# Designing a minibinder for Discoidin-2

The target is the F5/8 type C domain of Discoidin-2 from Dictyostelium discoideum.

Target sequence: CLANALLNLRSSTDYNADHGVKNSILNFSNSKDASRFDGSESWSSSVLDKNQFIVAGSDSVKHFVAISTQGRGDHDQWVTSYKLRYTLDNVNWVEYNNGEIINANKDRNSIVTINFNPPIKARSIAIHPQTYNNHISLRWELYAL

Starting binder: NNMSNEPPTPAERARAQAKARHYRREIRRLKRLLVRLQREAAAAARAGPGGRERLRDLRQQISQTQDNIGKLQKVIQAIQAYLAQ

Modelled complex:
Amino acid sequence: CLANALLNLRSSTDYNADHGVKNSILNFSNSKDASRFDGSESWSSSVLDKNQFIVAGSDSVKHFVAISTQGRGDHDQWVTSYKLRYTLDNVNWVEYNNGEIINANKDRNSIVTINFNPPIKARSIAIHPQTYNNHISLRWELYAL
Amino acid sequence: NNMSNEPPTPAERARAQAKARHYRREIRRLKRLLVRLQREAAAAARAGPGGRERLRDLRQQISQTQDNIGKLQKVIQAIQAYLAQ
């Protein structure tokens, strides 16, 4: 999971410390040995509205070519649609494709990927869940050149 | 809009090509894993009711592996589109 390892993540809210953005890495899964449980198999918000988000930020401008999303691995919770915002300067945010609502996941583990053509030139990208099944819970990945 | 419409520079092209090669290697690894999982699933299926739980687990792993291959194929397509502009 190269892009998330190179990006700083922050969220609007977390359900609790065990549901933080460190668990939002695509394909994150706890060991089958329950004694090694590392928290929720996703990020989860504490608030259920359209104002929740995760920001992936970098110290440098990057060209992002794709995004993948996934539900929560250990419970029937997933984001069903989202919007994206991005920024070159961490001050002025732009709505991806004029606020397009992007259809996302329908189960725990299937990966939904969309490409950016042309790439998004940005320092930071934010994912903003719009609809969800049971709870706002998300794993994801960004692909940068 | 901060979308990139400029042709890749030589350095950007080299990085994109290297990333595409990396993802192609990863796909080859995943395809080998998929073959192994499919072989194990066939064996579990031949075990009848005694293999039911293992077969279900293997089918989940197969589906996950196929999903990971599919996402990387889409990412490579995005890189190729960038290189072709």
């Amino acid at each position: 999971c190269l892009a998330n390892a190179l990006l700083n993540l922050r969220s609007s809210t977390d359900y609790n410390a065990d549901h933080g953005v460190k668990n939002s890495i695509l394909n994150f899964s706890n060991s089958k040995d329950a004694s090694r449980f590392d928290g929720s198999e996703s990020w989860s918000s504490s608030v259920l509205d359209k104002n929740q988000f995760i920001v992936a930020g970098s110290d440098s401008v990057k060209h992002f070519v794709a995004i993948s999303t996934q539900g929560r691995g250990d419970h029937d919770q997933w984001v069903t649609s989202y919007k994206l915002r991005y920024t070159l300067d961490n001050v002025n945010w732009v709505e991806y494709n004029n606020g397009e609502i992007i259809n996302a996941n329908k189960d725990r583990n299937s990966i939904v990927t969309i490409n950016f053509n042309p790439p998004i030139k940005a320092r930071s990208i934010a994912i903003h869940p719009q609809t969800y099944n049971n709870h706002i819970s998300l794993r994801w990945e960004l692909y940068a050149l | 809009n901060n979308m990139s419409n400029e042709p890749p520079t030589p350095a950007e092209r080299a990085r994109a090509q290297a990333k595409a090669r990396h993802y192609r290697r990863e796909i080859r690894r995943l395809k080998r894993l998929l073959v192994r999982l499919q072989r194990e699933a066939a064996a579990a299926a031949r075990a009848g009711p005694g293999g039911r739980e293992r077969l279900r687990d293997l089918r989940q792993q197969i589906s996950q592996t196929q999903d990971n291959i599919g996402k990387l194929q889409k990412v490579i397509q995005a890189i190729q589109a960038y290189l072709a502009q």

All structures and binding effects here are predicted, not measured.

1. Problem: With the starting binder as the template, what do N2→W, A16→M and Q64→L do? Solution: Predicted affinity is lower. The binder sits differently, and its loop residue 2 trades target Y86, L88 and a backbone hydrogen bond with K121 for H63, P119 and L145. M16 still meets target L145, and L64 lies against target S110, I111 and V112, but the new contacts apparently fail to compensate.

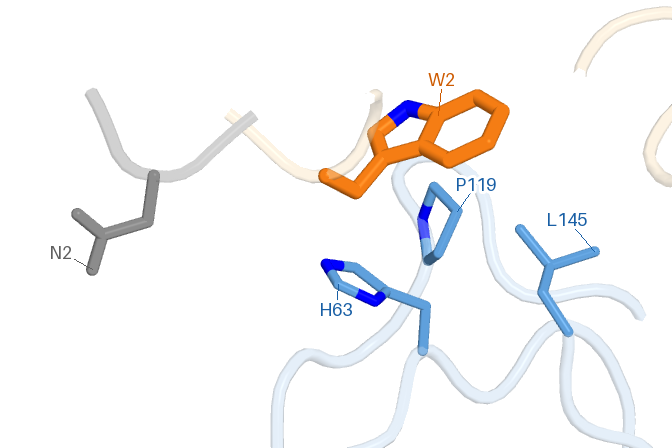
N2→W near target H63, P119 and L145, with the template overlaid on the mutant's pose (old side chain gray, new orange, target blue). Throughout, dashed lines are the polar contacts of just the one model drawn; some don't hold up in repeat predictions, and the text doesn't count them.

2. Problem: What happens with K71→V and I79→A in helix 2? Solution: The pair is predicted to be tolerated, with no gain, so the template stays. V71 loses target L26 and the hydrogen bond to Y143 but still touches I111 and Y143, while A79 keeps target L145. The remaining nonpolar contact may suffice.

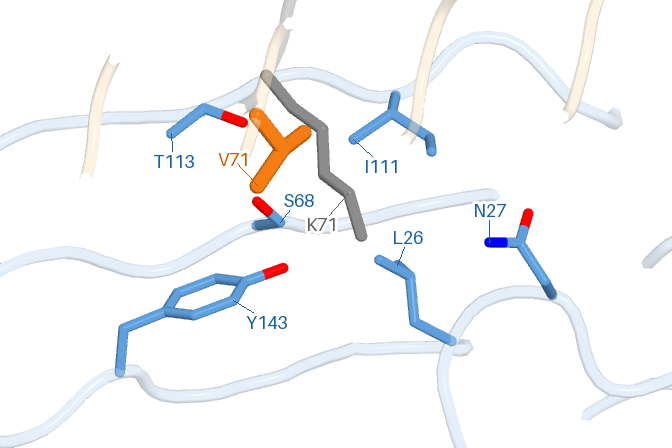
K71→V beside target L26, I111 and Y143.

3. Problem: How do M3→Q in the loop and N68→D in helix 2 fare? Solution: This mutant is expected to be a much weaker binder. Q3 hydrogen-bonds to the backbone of target P118 but gives up methionine's hydrophobic contacts with Y96 and I120. D68 keeps the bond to target N27 while adding a negative charge. Either change could be responsible.

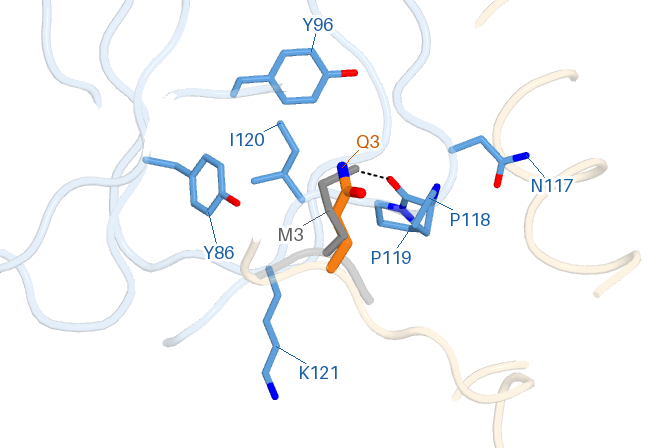
M3→Q among target Y96, P118 and I120.

4. Problem: What about V35→A and E40→Q in helix 1? Solution: The mutant scores level with the template and is not kept. Neither position has a lasting target contact before or after, which probably explains the result.

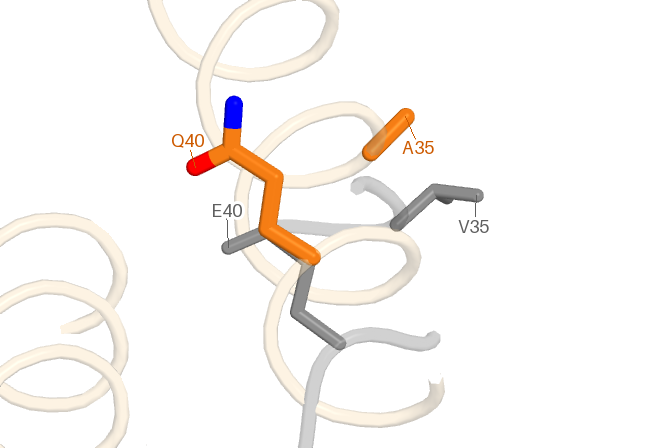
V35→A and E40→Q, with no target residue close enough to draw.

5. Problem: What follows from S4→R, E12→H and V75→Y? Solution: They are predicted to diminish binding sharply, and the binder shifts. R4 loses serine's hydrogen bonds with target H63 and the P119 backbone, while H12 meets target D59 and S60. Y75 leaves target Y143 for a patch including I25 and E141, perhaps because its ring cannot fit where valine sits.

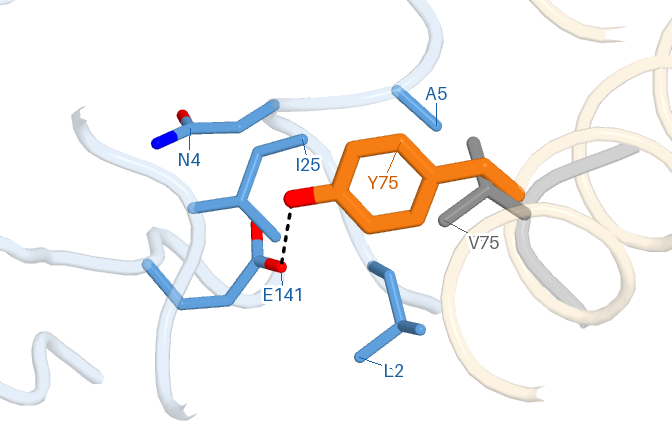
V75→Y near target L2, I25 and E141, with the template overlaid on the mutant's pose.

6. Problem: How does helix 2 take Q66→K and K74→Q? Solution: Predicted affinity is higher, and this mutant becomes the template. Position 66 stays off the interface. Q74 preserves lysine's hydrogen bonds with target T113 and N115 and now also rests against N115. That makes it the likelier contributor, though the changes are not tested separately.

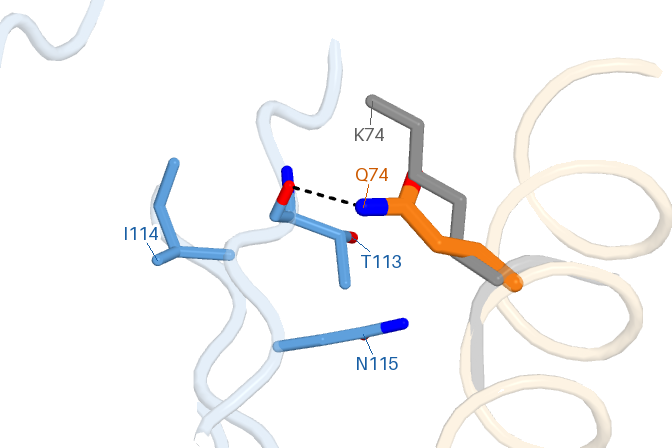
K74→Q beside target T113, I114 and N115.

7. Problem: What do Q64→N, Q74→D and V75→G do to the same helix? Solution: They are predicted to be severely damaging, and the binder cannot be placed reliably. In the template, these positions reach target N27, T113 and Y143, respectively. Shorter side chains may fall out of reach, and glycine can destabilize a helix.

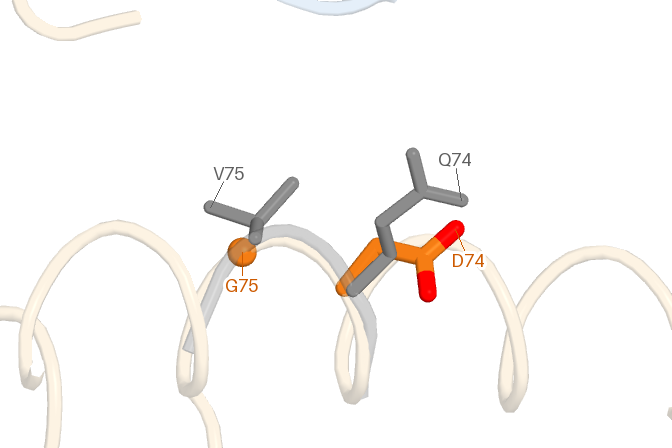
Q74→D and V75→G, with the template overlaid on the mutant's pose and no target residue drawn.

8. Problem: How do N5→F and V75→L compare with the template? Solution: The mutant scores far below it, with no dependable binding position. The template's N5 only grazes target P118, whereas V75 sits against target Y143. Leucine may be the wrong shape there, or phenylalanine may disturb the loop.

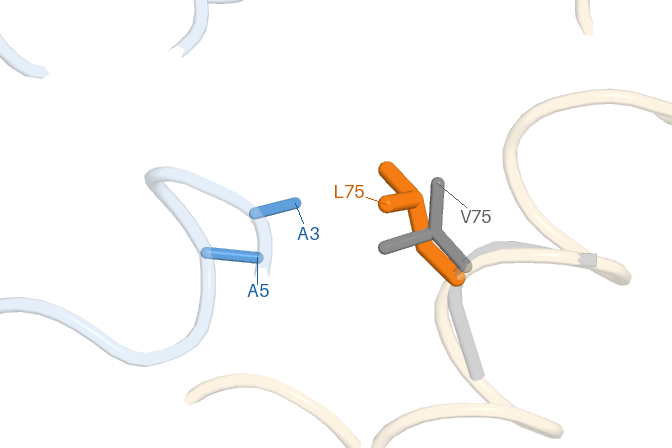
V75→L near target A3 and A5, with the template overlaid on the mutant's pose.

9. Problem: What comes of A16→H and A81→S, one in each helix? Solution: Predicted affinity is far lower, and the binder's placement becomes uncertain. In the template, A16 touches target L145 and A81 just brushes target N117. Histidine may crowd a spot suited to alanine, while serine is less favorable in a helix.

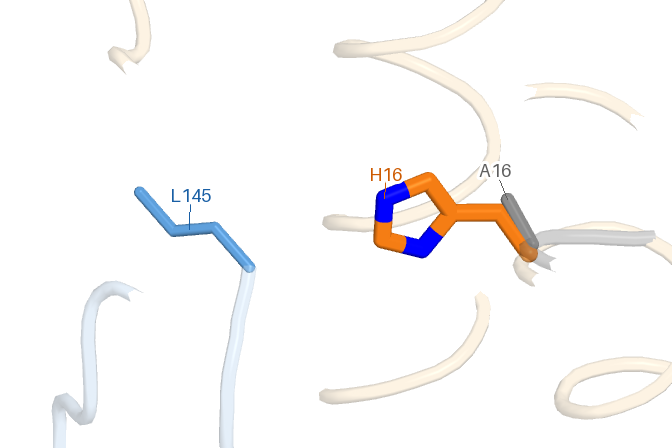
A16→H near target L145, with the template overlaid on the mutant's pose.

10. Problem: What if M3→Q is paired with D67→Q? Solution: The pair is predicted to boost binding, and both changes enter the template. Q3 keeps target P118 but loses Y86. In helix 2, the longer, neutral Q67 retains target I111, adds S110 and hydrogen-bonds to the I111 backbone, a plausible source of the gain. This also casts suspicion on N68→D in mutant 3, although the templates differ.

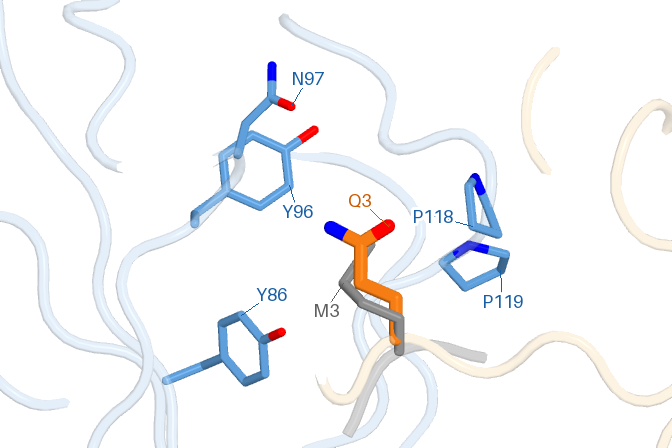
M3→Q among target Y86, Y96 and P118.

11. Problem: What is the effect of E53→D, I62→V and Q73→R? Solution: Predicted affinity is about the same, and the template stands. None of these helix 2 positions steadily engages the target in either form. Elsewhere, binder Q3 moves from target P118 to Y86.

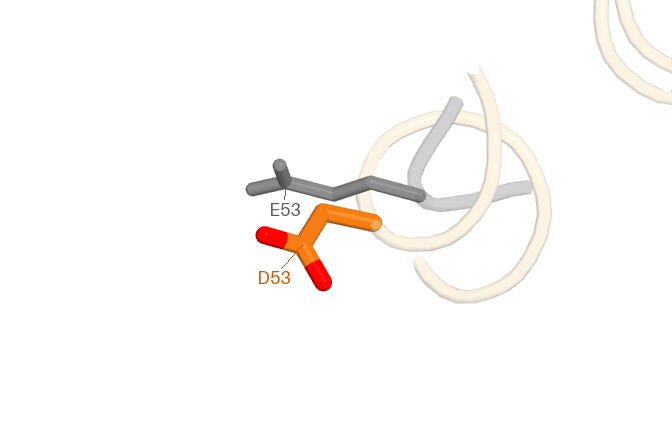
E53→D, with no target residue close enough to draw.

12. Problem: What happens when K71→R accompanies the reversions Q67→D and Q74→K? Solution: The mutant scores alongside the template and is not adopted. D67 loses the bond to the target's I111 backbone, and K74 keeps its hydrogen bonds but no longer rests against target N115. R71 reproduces lysine's contacts with target L26, I111 and Y143. Arginine might offset the reversions, but the contacts do not show how.

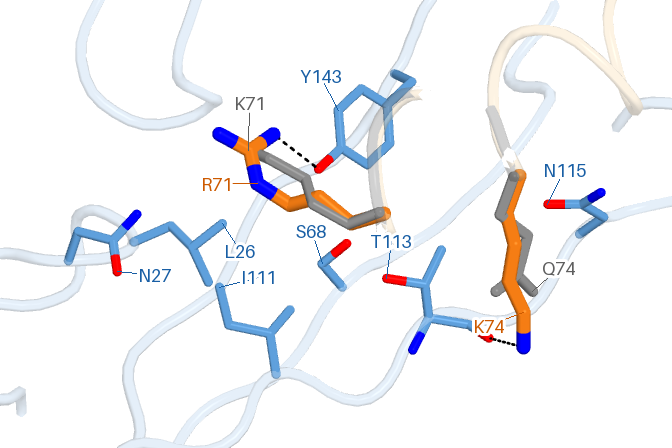
K71→R and Q74→K near target I111, T113, N115 and Y143.

13. Problem: How does the binder respond to R15→S, K19→M and V75→A? Solution: It is expected to be a far weaker binder, with no trustworthy placement. The template's R15 has no stable partner, but K19 leans on target L145 and V75 on target Y143. Alanine may be too small to replace valine, though the helix 1 changes could also matter.

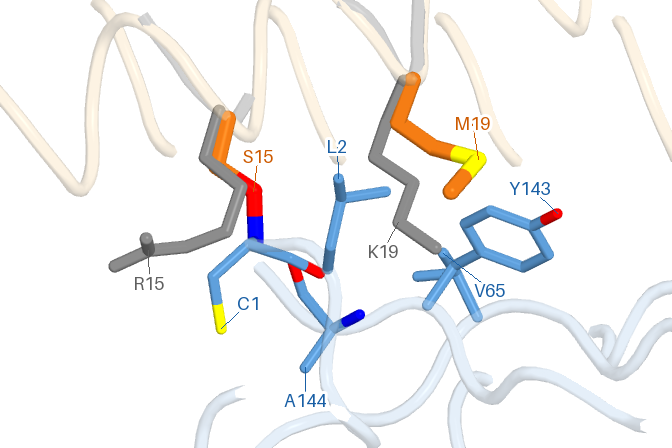
K19→M and R15→S with target V65, Y143 and A144, the template overlaid on the mutant's pose.

14. Problem: Where do A16→M, Q74→Y and Y82→M lead? Solution: They are predicted to be highly damaging, leaving the binding position unresolved. All alter template contacts: A16 with target L145, Q74 with target T113 and N115, and Y82 with target P119 and L145. Extra bulk at 16 or 74, or the missing ring at 82, could each contribute.

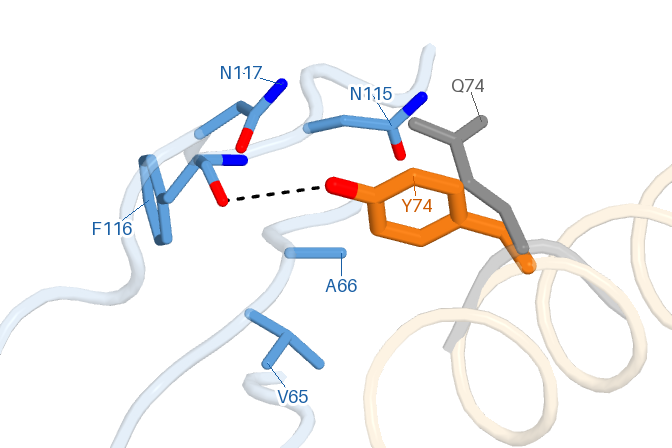
Q74→Y near target V65, N115 and F116, with the template overlaid on the mutant's pose.

15. Problem: What do N5→T, Q61→R and K71→R bring? Solution: The mutant scores above the template and replaces it. T5 only skims target P118, and R61 loses a faint contact with target K32. Like lysine, R71 lies against target L26 and I111 and hydrogen-bonds to Y143. Binder N2 regains its backbone bond with target K121, which may help, but the contacts single out no one change.

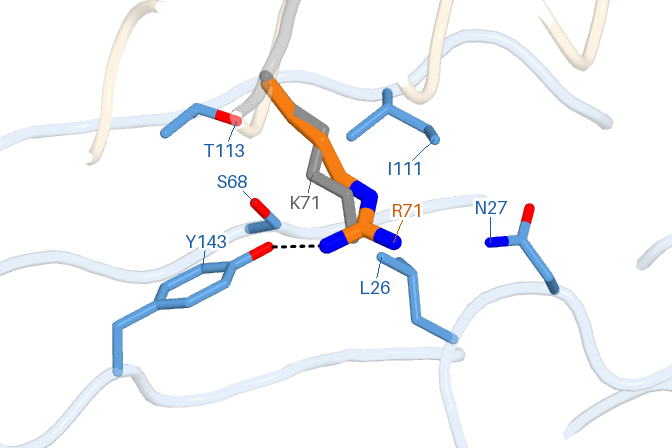
K71→R beside target L26, I111 and Y143.

Mutant 15 is the best design overall, with predicted affinity far above the start and a confidently modelled interface. It carries M3→Q, N5→T, Q61→R, Q66→K, D67→Q, K71→R and K74→Q.

Final binder: NNQSTEPPTPAERARAQAKARHYRREIRRLKRLLVRLQREAAAAARAGPGGRERLRDLRQRISQTKQNIGRLQQVIQAIQAYLAQ

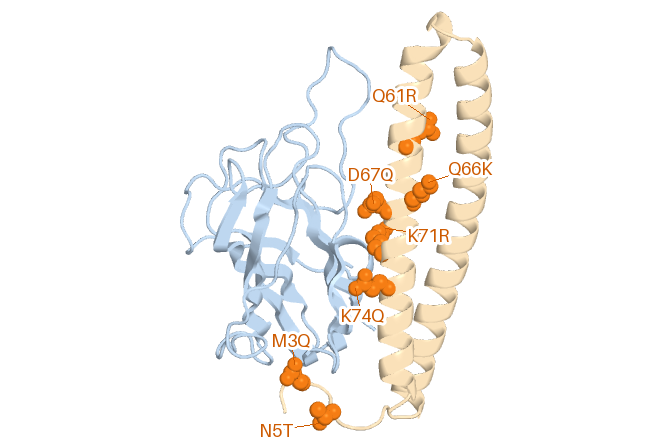
The final complex, with the target pale blue, the binder pale orange and side chains that differ from the start as orange spheres.

The predictions favor a helix 2 that combines hydrogen bonding with close packing. Neutral glutamines at binder 67 and 74 reach the target backbone at I111 and T113, while amides at 64 and 68 bond to target N27. Arginine at 71 spans target L26, I111 and Y143, although lysine and valine appear tolerated. Binder V75 meets target Y143, A78 meets target V65 and N115, and binder A16, K19, I79 and Y82 gather around target L145. In the binder's loop, N2 and S4 pair with the target backbone at K121 and P119.

The predictions disfavor replacing binder V75, enlarging A16, or placing aspartate at 68 or 74. Bulky residues at 2 and 4, tyrosine at 74 and loss of the ring at 82 also appear only in mutants predicted to bind less well. Each of these changes comes with others, so the warnings are inferences, best supported for keeping valine at 75 and alanine at 16.